# Reading an antibody interface with a thiamine-binding protein domain-containing protein

Target, thiamine-binding protein domain-containing protein: MANALLSIQILPTTPGGESVIPYVDRAIEIIKASGVPYRVAPLETTMEGELSNLLAIVQEMNDAMTAKGCPSVISQIKVYYNPSSGASMGRLLEKYPDGQ

Starting antibody Fv, with VH and VL each numbered sequentially: VH: EVQLVQSGAEVKKPGSSVKVSCKASGGSSTGYIMSWVRQAPGQGLEWMGGIIARSGTPNYAQKFQGRVTITADESTSTAYMELSSLRSEDTAVYYCARFDLVDPDLTRWSWGQGTLVTVSS VL: NFMLTQPHSVSESPGKTVTISCTRSSGSIGNFFVYWYQQRPGSAPTTVIYRDTERPSGVPDRFSGSIDSSSNSASLTISGLKTEDEADYYCQSIDFSKSARVFGGGTKLTVL

The two are predicted to dock like this:
Amino acid sequence: MANALLSIQILPTTPGGESVIPYVDRAIEIIKASGVPYRVAPLETTMEGELSNLLAIVQEMNDAMTAKGCPSVISQIKVYYNPSSGASMGRLLEKYPDGQ
Amino acid sequence: EVQLVQSGAEVKKPGSSVKVSCKASGGSSTGYIMSWVRQAPGQGLEWMGGIIARSGTPNYAQKFQGRVTITADESTSTAYMELSSLRSEDTAVYYCARFDLVDPDLTRWSWGQGTLVTVSS
Amino acid sequence: NFMLTQPHSVSESPGKTVTISCTRSSGSIGNFFVYWYQQRPGSAPTTVIYRDTERPSGVPDRFSGSIDSSSNSASLTISGLKTEDEADYYCQSIDFSKSARVFGGGTKLTVL
């Protein structure tokens, strides 16, 4: 069913120059609540699913930042889209088990 | 607070289809999942599938794949669940449940009142 | 594929404390939020715990949720039991491999 992987690094401008960490944590909670398979990495979080659903989750993550008072948000996104053969983090990572 | 109102009870014959509606009032217009959960008499809760409102792309439990269709109409704040090829074991109360993604107080399920579907010959 | 296992029933006296367990058979309980629902006879479920440990407004603070990674389980604890707490209780989590939501089998709480 999954036809995409989407990685996102969300970079909000915080109110008053606060730490981004609580804001990023909130954005990751949205991914966790959505129920899609995901993997948190040091620079980005990757989601697996139907591309339309993953893009909807990205929109909700951005809306949550502005709802918390962030005046602007940069979202850095990469998409792997394969509607014919599908997409799986497990299948892609098995060739590089250590990532080292 | 989000309120969910479902369509009324239905009596259906085996082999037919039923379409249950769930209209929301209040809450976010887009940042939610609508799920469908059923409960047969004397049994537990069983997830059937759901839909992310913004995308309109449903996800179904494997047991119901091929028989269930879940849709959402954002303009009327209404979600629908259609179950085809009904059997007597599909007799249950069908609930819609809304799960807001963004608002922390609404990242819980808000439940509709339930719709009894009885499948009898 | 995984299951959430709950005790079939528990009972306890008014004023006492009960704990209802929810054990995940495979995959980490901590990867997705756990929810707890209360269902009184003839009524729709209502949420009593969301996001593992949080209470919706209107739910008494005698309801609490917890996660135990070592036993791969979640727990609902109800202190100061009242007769109105008599209900069925369900936990819910997510099957990561199928993006499917899964309910526990339910626990009937009797307050005697």
């Amino acid at each position: 069913m999954a036809n995409a992987l989407l990685s996102i690094q969300i970079l909000p401008t915080t109110p008053g120059g606060e730490s981004v960490i609580p804001y990023v944590d909130r954005a990751i909670e949205i991914i966790k609540a959505s129920g899609v398979p995901y993997r948190v990495a040091p620079l980005e979080t990757t989601m697996e699913g139907e591309l339309s659903n993953l893009l909807a989750i990205v929109q909700e993550m951005n809306d949550a930042m502005t709802a918390k008072g962030c005046p602007s948000v940069i979202s850095q996104i990469k998409v792997y889209y394969n509607p014919s053969s599908g997409a799986s983090m497990g299948r892609l990572l098995e060739k590089y088990p250590d990532g080292q | 607070e989000v309120q969910l109102v479902q369509s009324g009870a239905e009596v259906k014959k085996p082999g037919s289809s039923v379409k249950v509606s769930c209209k929301a009032s209040g809450g976010s217009s887009t940042g939610y999942i609508m799920s469908w959960v059923r409960q047969a008499p004397g049994q537990g809760l069983e997830w059937m599938g759901g839909i992310i409102a913004r995308s309109g792309t449903p996800n179904y439990a494997q047991k119901f794949q091929g028989r269930v269709t879940i849709t959402a109409d954002e303009s009327t704040s209404t979600a629908y669940m259609e179950l085809s090829s009904l059997r007597s074991e599909d007799t249950a109360v069908y609930y819609c449940a809304r799960f807001d993604l963004v608002d922390p107080d609404l990242t819980r399920w808000s439940w509709g009142q339930g719709t009894l579907v009885t499948v009898s010959s | 594929n995984f299951m959430l296992t709950q005790p079939h029933s528990v009972s306890e006296s008014p004023g006492k404390t009960v704990t209802i367990s929810c054990t995940r058979s495979s995959g980490s309980i901590g990867n997705f939020f756990v929810y707890w629902y209360q269902q009184r006879p003839g009524s729709a479920p209502t949420t009593v715990i969301y996001r593992d440990t949080e209470r919706p407004s209107g739910v008494p603070d005698r309801f609490s949720g917890s996660i135990d990674s070592s036993s791969n389980s979640a727990s609902l604890t109800i202190s100061g039991l009242k007769t109105e707490d008599e209900a069925d209780y369900y936990c819910q989590s997510i099957d990561f491999s199928k993006s499917a939501r899964v309910f526990g089998g339910g626990t009937k709480l009797t307050v005697l």

However plausible they look, the structures and binding effects described here are computed predictions, not measurements.

## The VH loops and the target's helices

What happens when VH R54S in CDR-H2 is combined with VL I94L in CDR-L3?

Result: The design falls far behind the starting template in the prediction and has no reliable pose. In the template, VH R54 lies against target A56 and Q59 and forms salt bridges with E60 and D63, while VL I94 rests on target G35. Serine lacks arginine's reach and charge, a likely cost, though either substitution could contribute.

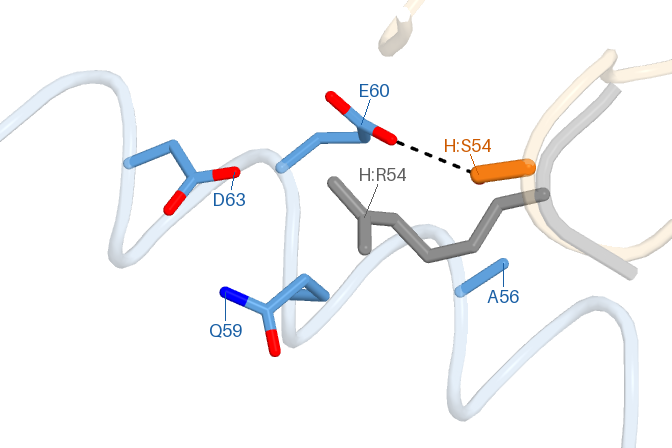
VH R54S, with the old side chain in gray, the new one in orange, and target A56, Q59, E60 and D63 in blue. These views use one predicted model apiece and draw its polar contacts as dashes; a bond that most other predictions lack is treated as absent in the text.

How does VH L101I in CDR-H3 fare alongside VL D52K in CDR-L2?

Result: The pair is predicted to weaken binding greatly, leaving the new contacts uncertain. Beforehand, VH L101 sits against target A33 and S34, and VL D52 grazes target K32. Isoleucine's earlier branch may fit the helix poorly, and lysine may repel target K32.

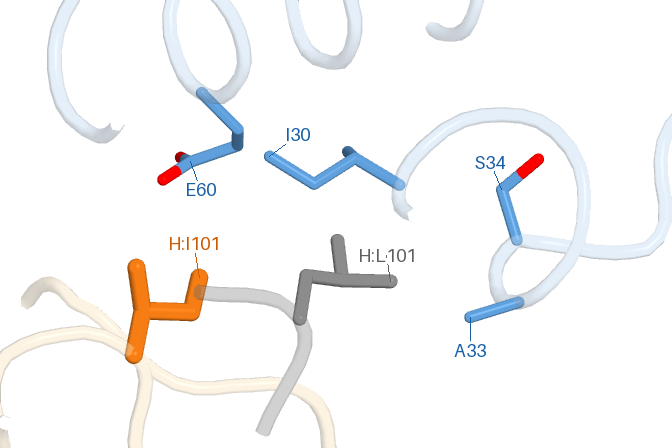
VH L101I, overlaid on the template's pose, with target I30, A33, S34 and E60.

What follows from VH I52N in CDR-H2 with VH P104A in CDR-H3?

Result: This design underperforms badly in silico and cannot be placed with confidence. The template's VH I52 covers target N53 and I57, and VH P104 leans on target R26. Asparagine gives up a nonpolar surface and alanine frees a constrained backbone, so either could be responsible.

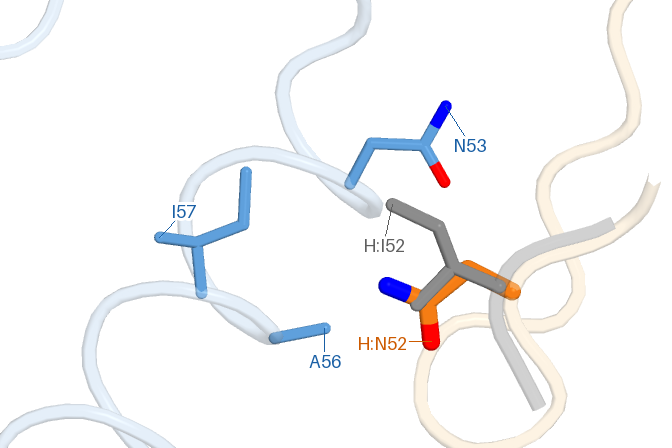
VH I52N, superimposed on the template's pose, near target N53, A56 and I57.

## CDR-L1 and the target's acidic patches

Do VL N31D in CDR-L1 and VL D52Y in CDR-L2 help or hurt?

Result: Much weaker binding is predicted, with no trustworthy pose. Originally, VL N31 makes a backbone hydrogen bond with target Y38, and VL D52 just reaches target K32. A backbone bond need not depend on the side chain, so these contacts do not readily explain the loss.

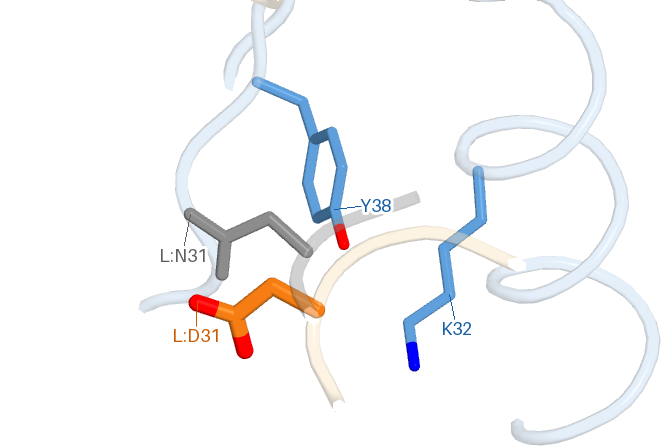
VL N31D beside target K32 and Y38.

What is the effect of VH G31N in CDR-H1 together with VL F33W in CDR-L1?

Result: The design comes out far behind in the prediction, and its placement is unresolved. In the template, VH G31 skims target E60, while VL F33 lies across target E29, K32 and A33. Both replacements are larger, so crowding against the helices is plausible.

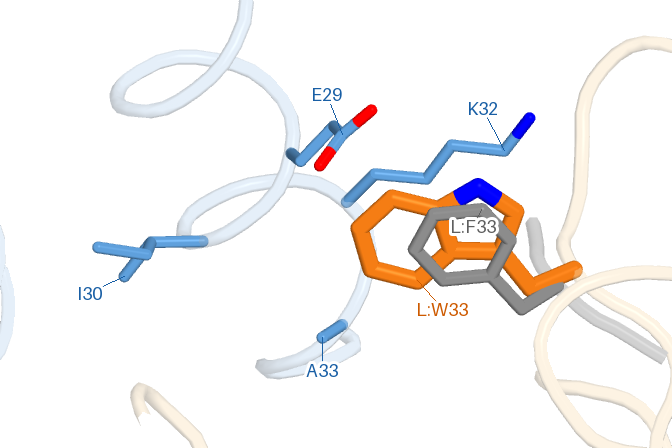
VL F33W, laid onto the template's pose, with target E29, I30, K32 and A33.

What does VH R54Y do on its own?

Result: It is predicted to weaken binding sharply, and no dependable pose emerges. Tyrosine offers bulk for target A56 and Q59 but cannot replace the salt bridges to target E60 and D63. This suggests that the acidic patch needs a long, positively charged partner.

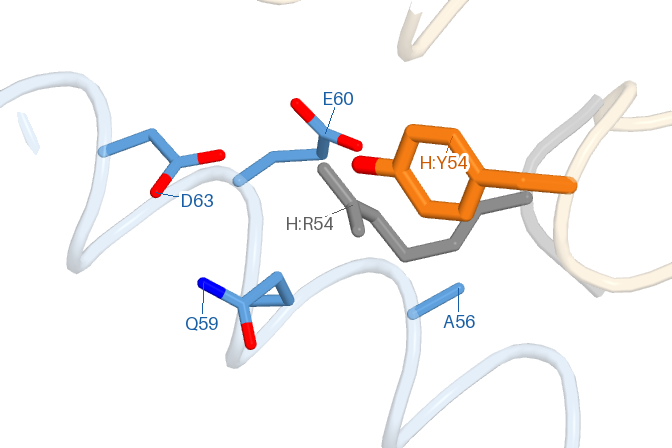
VH R54Y, overlaid on the template's pose, facing target A56, Q59, E60 and D63.

## CDR-L3 and the VH loops

How does a design with VH T107Q in CDR-H3 and VL F96D in CDR-L3 compare?

Result: It outperforms the template by a wide margin in silico and replaces it. VH T107 has no consistent contact, whereas the longer glutamine brushes target I30 and A33. VL D96 rests on target P37, as phenylalanine does, and VH S55 stops packing against target N53. These modest shifts do not explain so large a gain or show which substitution supplies it.

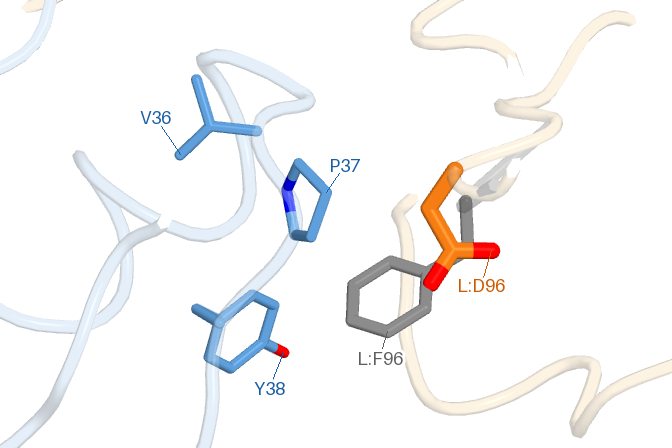
VL F96D next to target V36, P37 and Y38.

On this template, what comes of VH I33A in CDR-H1 plus VH I52V in CDR-H2?

Result: The design is predicted to bind far more weakly and lacks a convincing pose. Before the change, VH I33 only grazes target S34, but VH I52 fits against target N53 and I57. Shortening both side chains may leave gaps in the packing.

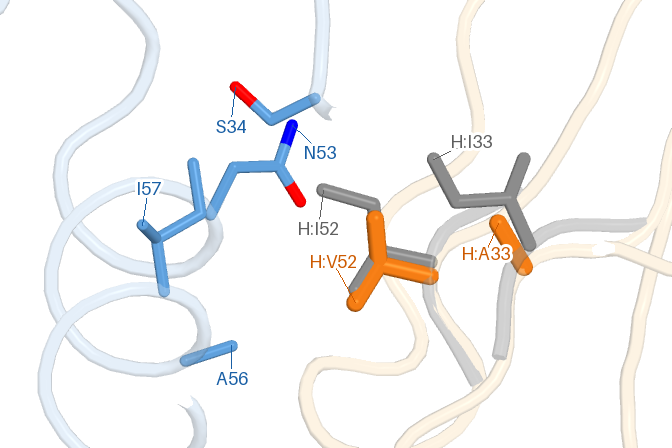
VH I52V and VH I33A with target S34, N53, A56 and I57.

Where does VL K98S in CDR-L3 leave the design?

Result: It comes out behind in the prediction. Neither lysine nor serine steadily touches the target, so the effect is probably indirect. VL D96 loses its packing against target P37, although hydrogen bonds involving backbone atoms appear between VH V102 and target R26 and between VL S99 and target G35.

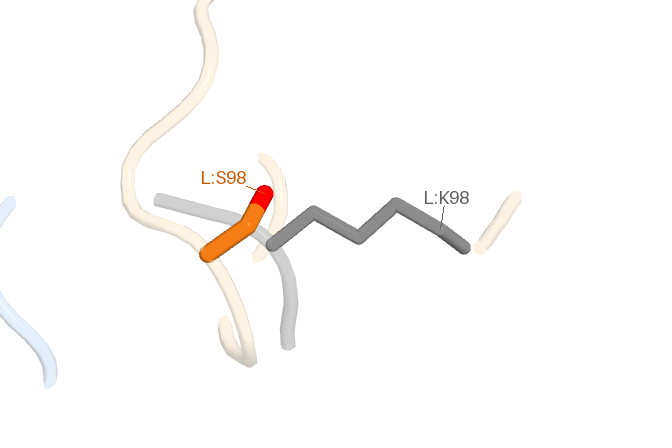
VL K98S, with no target residue near enough to be drawn.

What if VH R54F in CDR-H2 accompanies VL D95E in CDR-L3?

Result: The pair underperforms heavily in silico, without a reliable binding geometry. VL D95 has no lasting target contact in the template, while VH R54 pairs with target E60 and D63. Phenylalanine, like serine and tyrosine, removes that positive charge, though an effect of VL D95E cannot be excluded.

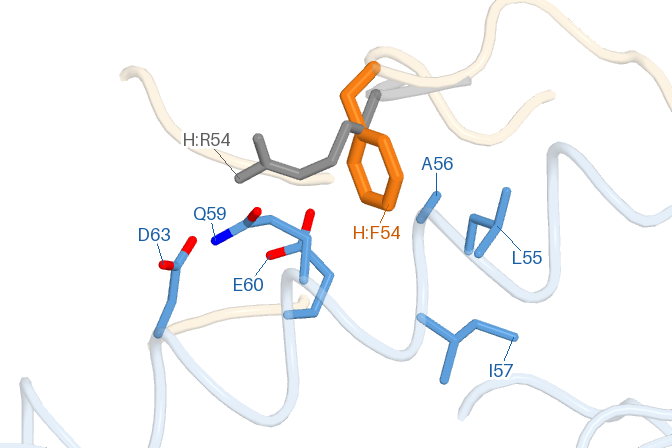
VH R54F, placed on the template's pose, among target L55, A56, I57, Q59, E60 and D63.

How does VH I33T in CDR-H1 perform alone?

Result: It comes out about level in the prediction and is not kept. Threonine gives up isoleucine's faint contact with target S34, and VL R101 loses its hydrogen bond to that residue's backbone. This tolerance hints that VH I52V matters more in the earlier pair, although VH I33A is not tested alone.

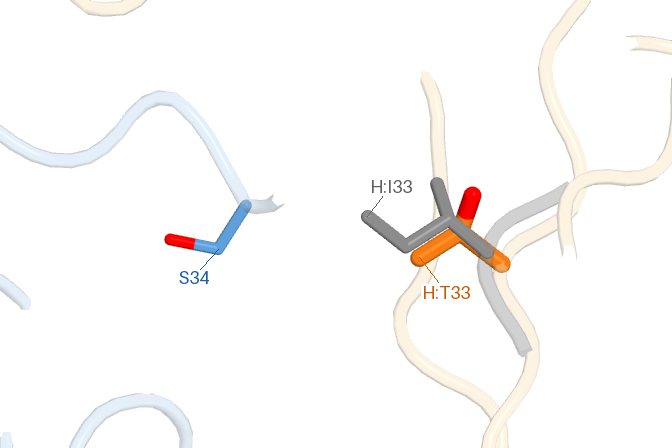
VH I33T beside target S34.

What do VL D96L and VL S99V, both in CDR-L3, do together?

Result: They are predicted to weaken binding substantially. VL L96 keeps only a slight touch on target P37, where aspartate packs closely, while VL V99 turns serine's glancing contact with that proline into a close one. Added hydrophobic surface apparently does not compensate for losing the polar pair.

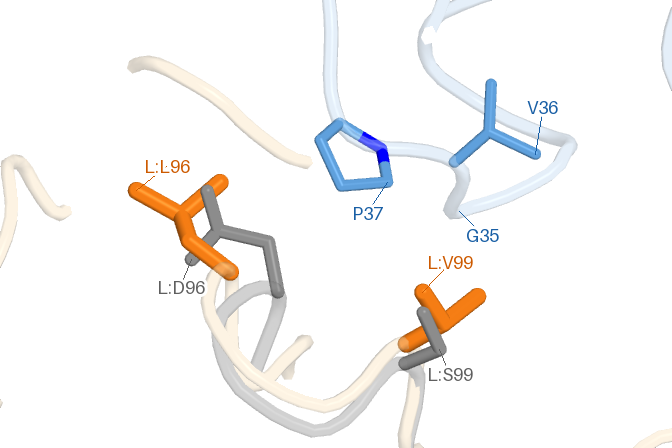
VL S99V and VL D96L along target G35, V36 and P37.

## CDR-H3 and the flanks of the interface

What is the outcome of VH T57Y in CDR-H2 with VL F33Q in CDR-L1?

Result: The design underperforms in silico. VH Y57 still meets target E50 and N53 but lacks threonine's hydrogen bond to target S52. VL Q33 only skims target E29, K32 and A33, which the phenyl ring covers. Either loss could matter. Elsewhere, CDR-H3 gains backbone hydrogen bonds to target R26, while VH L101 slips off target A33 and S34.

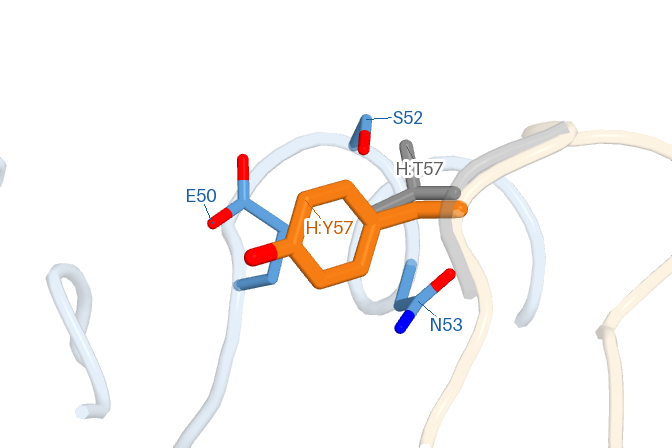
VH T57Y with target E50, S52 and N53.

How do VH F99L in CDR-H3 and VL R51H in CDR-L2 change the picture?

Result: The design is predicted to bind more tightly and becomes the template. Both direct contacts fade: VH L99 hardly reaches target A33, where phenylalanine packs, and VL H51 grazes target E29 without arginine's salt bridge. However, target R26 trades its packing against VH P104 for hydrogen bonds with VH Q107 and the backbone at VH L101 and V102. A better-seated CDR-H3 may outweigh the losses.

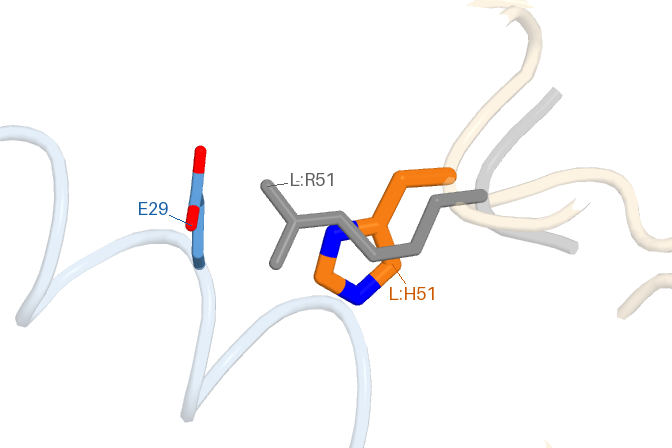
VL R51H opposite target E29.

What happens with VH I33H in CDR-H1 and VL F33L in CDR-L1?

Result: This design lands far behind in the prediction. VH H33 retains contact with target S34 and adds a hydrogen bond to target E60, but VH R54 loses its salt bridge to that glutamate. VL L33 keeps target K32 and A33 but no longer covers E29. Competition for target E60 and loss of the phenyl ring are both possible causes.

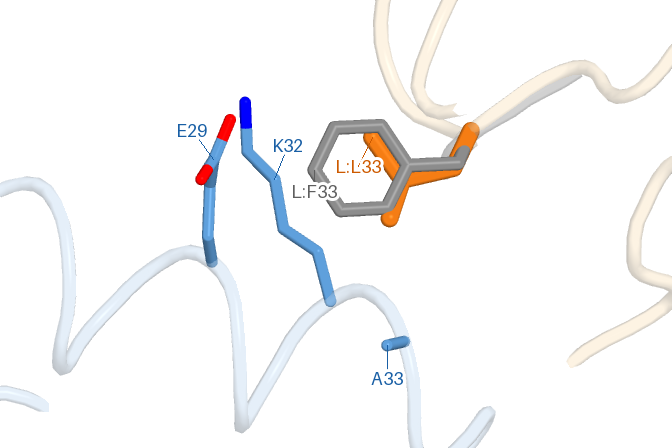
VL F33L against target E29, K32 and A33.

How does VH T57I in CDR-H2 fare with VH V102D in CDR-H3?

Result: Predicted binding is much weaker. VH I57 keeps target N53 but loses the contact with E50 and the hydrogen bond to S52. VH D102 merely brushes target R26, whereas valine makes a backbone hydrogen bond there and nestles against target E60, D63 and A64. That acidic surface probably repels aspartate, though the two effects are not separated.

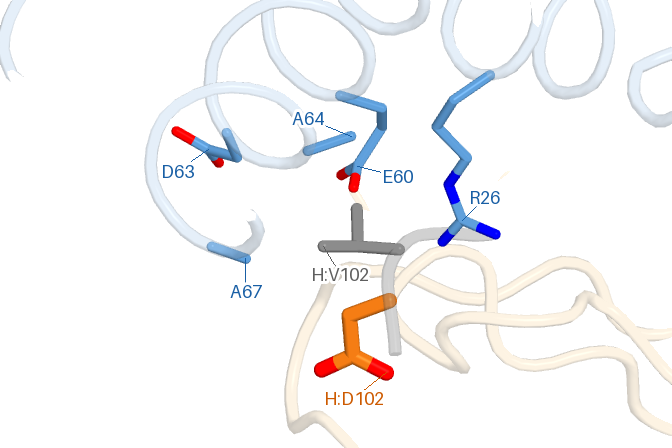
VH V102D with target R26, E60, D63, A64 and A67.

What does the single substitution VH S55K in CDR-H2 do?

Result: It is predicted to weaken binding. Serine sits against target S52 and hydrogen-bonds to target N53, while lysine only grazes S52. Neighboring VH T57 gains backbone hydrogen bonds to both but loses its packing against target N53. A small polar side chain seems to fit this spot better.

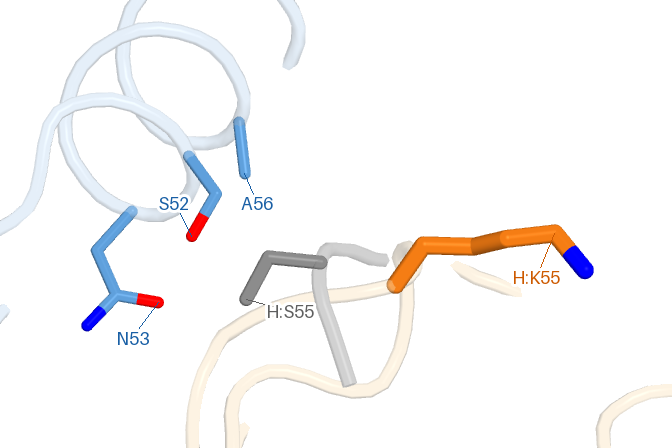
VH S55K near target S52, N53 and A56.

What does VL H51R in CDR-L2 do to the template?

Result: The design comes out ahead in the prediction and is carried forward. Arginine turns histidine's faint contact with target E29 back into a salt bridge, apparently outweighing the like charge of nearby target R26. VH P104 regains target R26, and VH Q107 settles against target A33. Because this reverses VL R51H, the earlier pair's gain can be attributed to VH F99L.

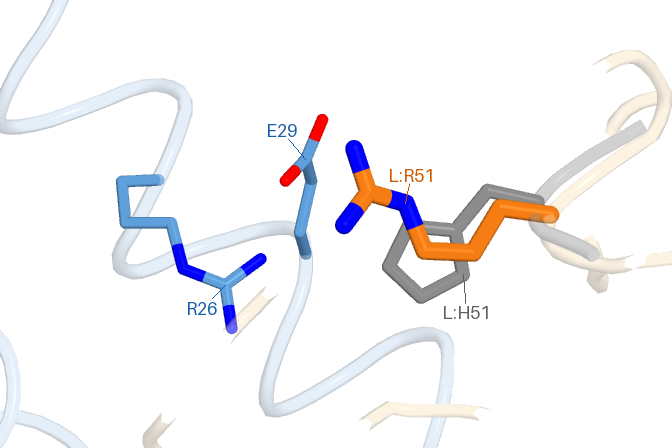
VL H51R with target R26 and E29.

## The whole interface

The best design overall carries VH F99L, VH T107Q and VL F96D, and it far outperforms the start in silico, with a confidently modelled interface.

Its sequence: VH: EVQLVQSGAEVKKPGSSVKVSCKASGGSSTGYIMSWVRQAPGQGLEWMGGIIARSGTPNYAQKFQGRVTITADESTSTAYMELSSLRSEDTAVYYCARLDLVDPDLQRWSWGQGTLVTVSS VL: NFMLTQPHSVSESPGKTVTISCTRSSGSIGNFFVYWYQQRPGSAPTTVIYRDTERPSGVPDRFSGSIDSSSNSASLTISGLKTEDEADYYCQSIDDSKSARVFGGGTKLTVL

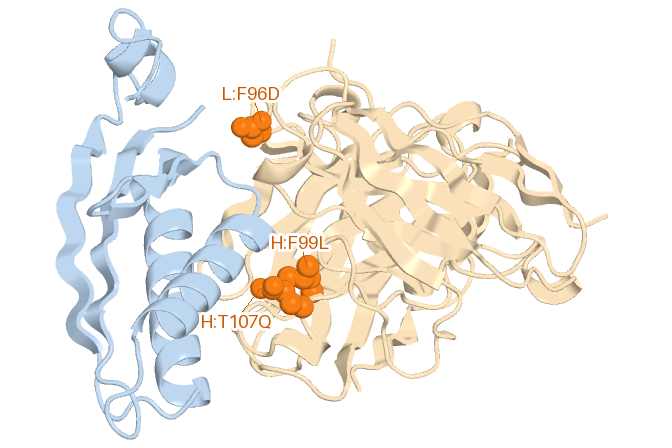
The final complex, with the target in pale blue, the binder in pale orange and side chains that differ from the start as orange spheres.

The predictions favor long, positive side chains opposite the target's acidic residues: VH R54 for target E60 and D63, and VL R51 for target E29. They also favor closely fitted nonpolar groups along the helices, namely VH I52, L101, V102 and P104 and the ring of VL F33, although the evidence for these comes from paired substitutions.

In CDR-H3, leucine is preferred to phenylalanine at VH 99, and the favored loop holds target R26 through its backbone and VH Q107. Small hydroxyl side chains at VH 55 and 57 suit target S52 and N53. Target G35 to Y38 is met by VL N31, F32, I94 and D96, with the aspartate supported only in combination with other changes.

The computed results argue against removing the charge at VH 54 or VL 98, putting an acid at VH 102 or lysine at VH 55, making VL 96 and 99 both hydrophobic, and assuming that a similar nonpolar residue will fit wherever the original does.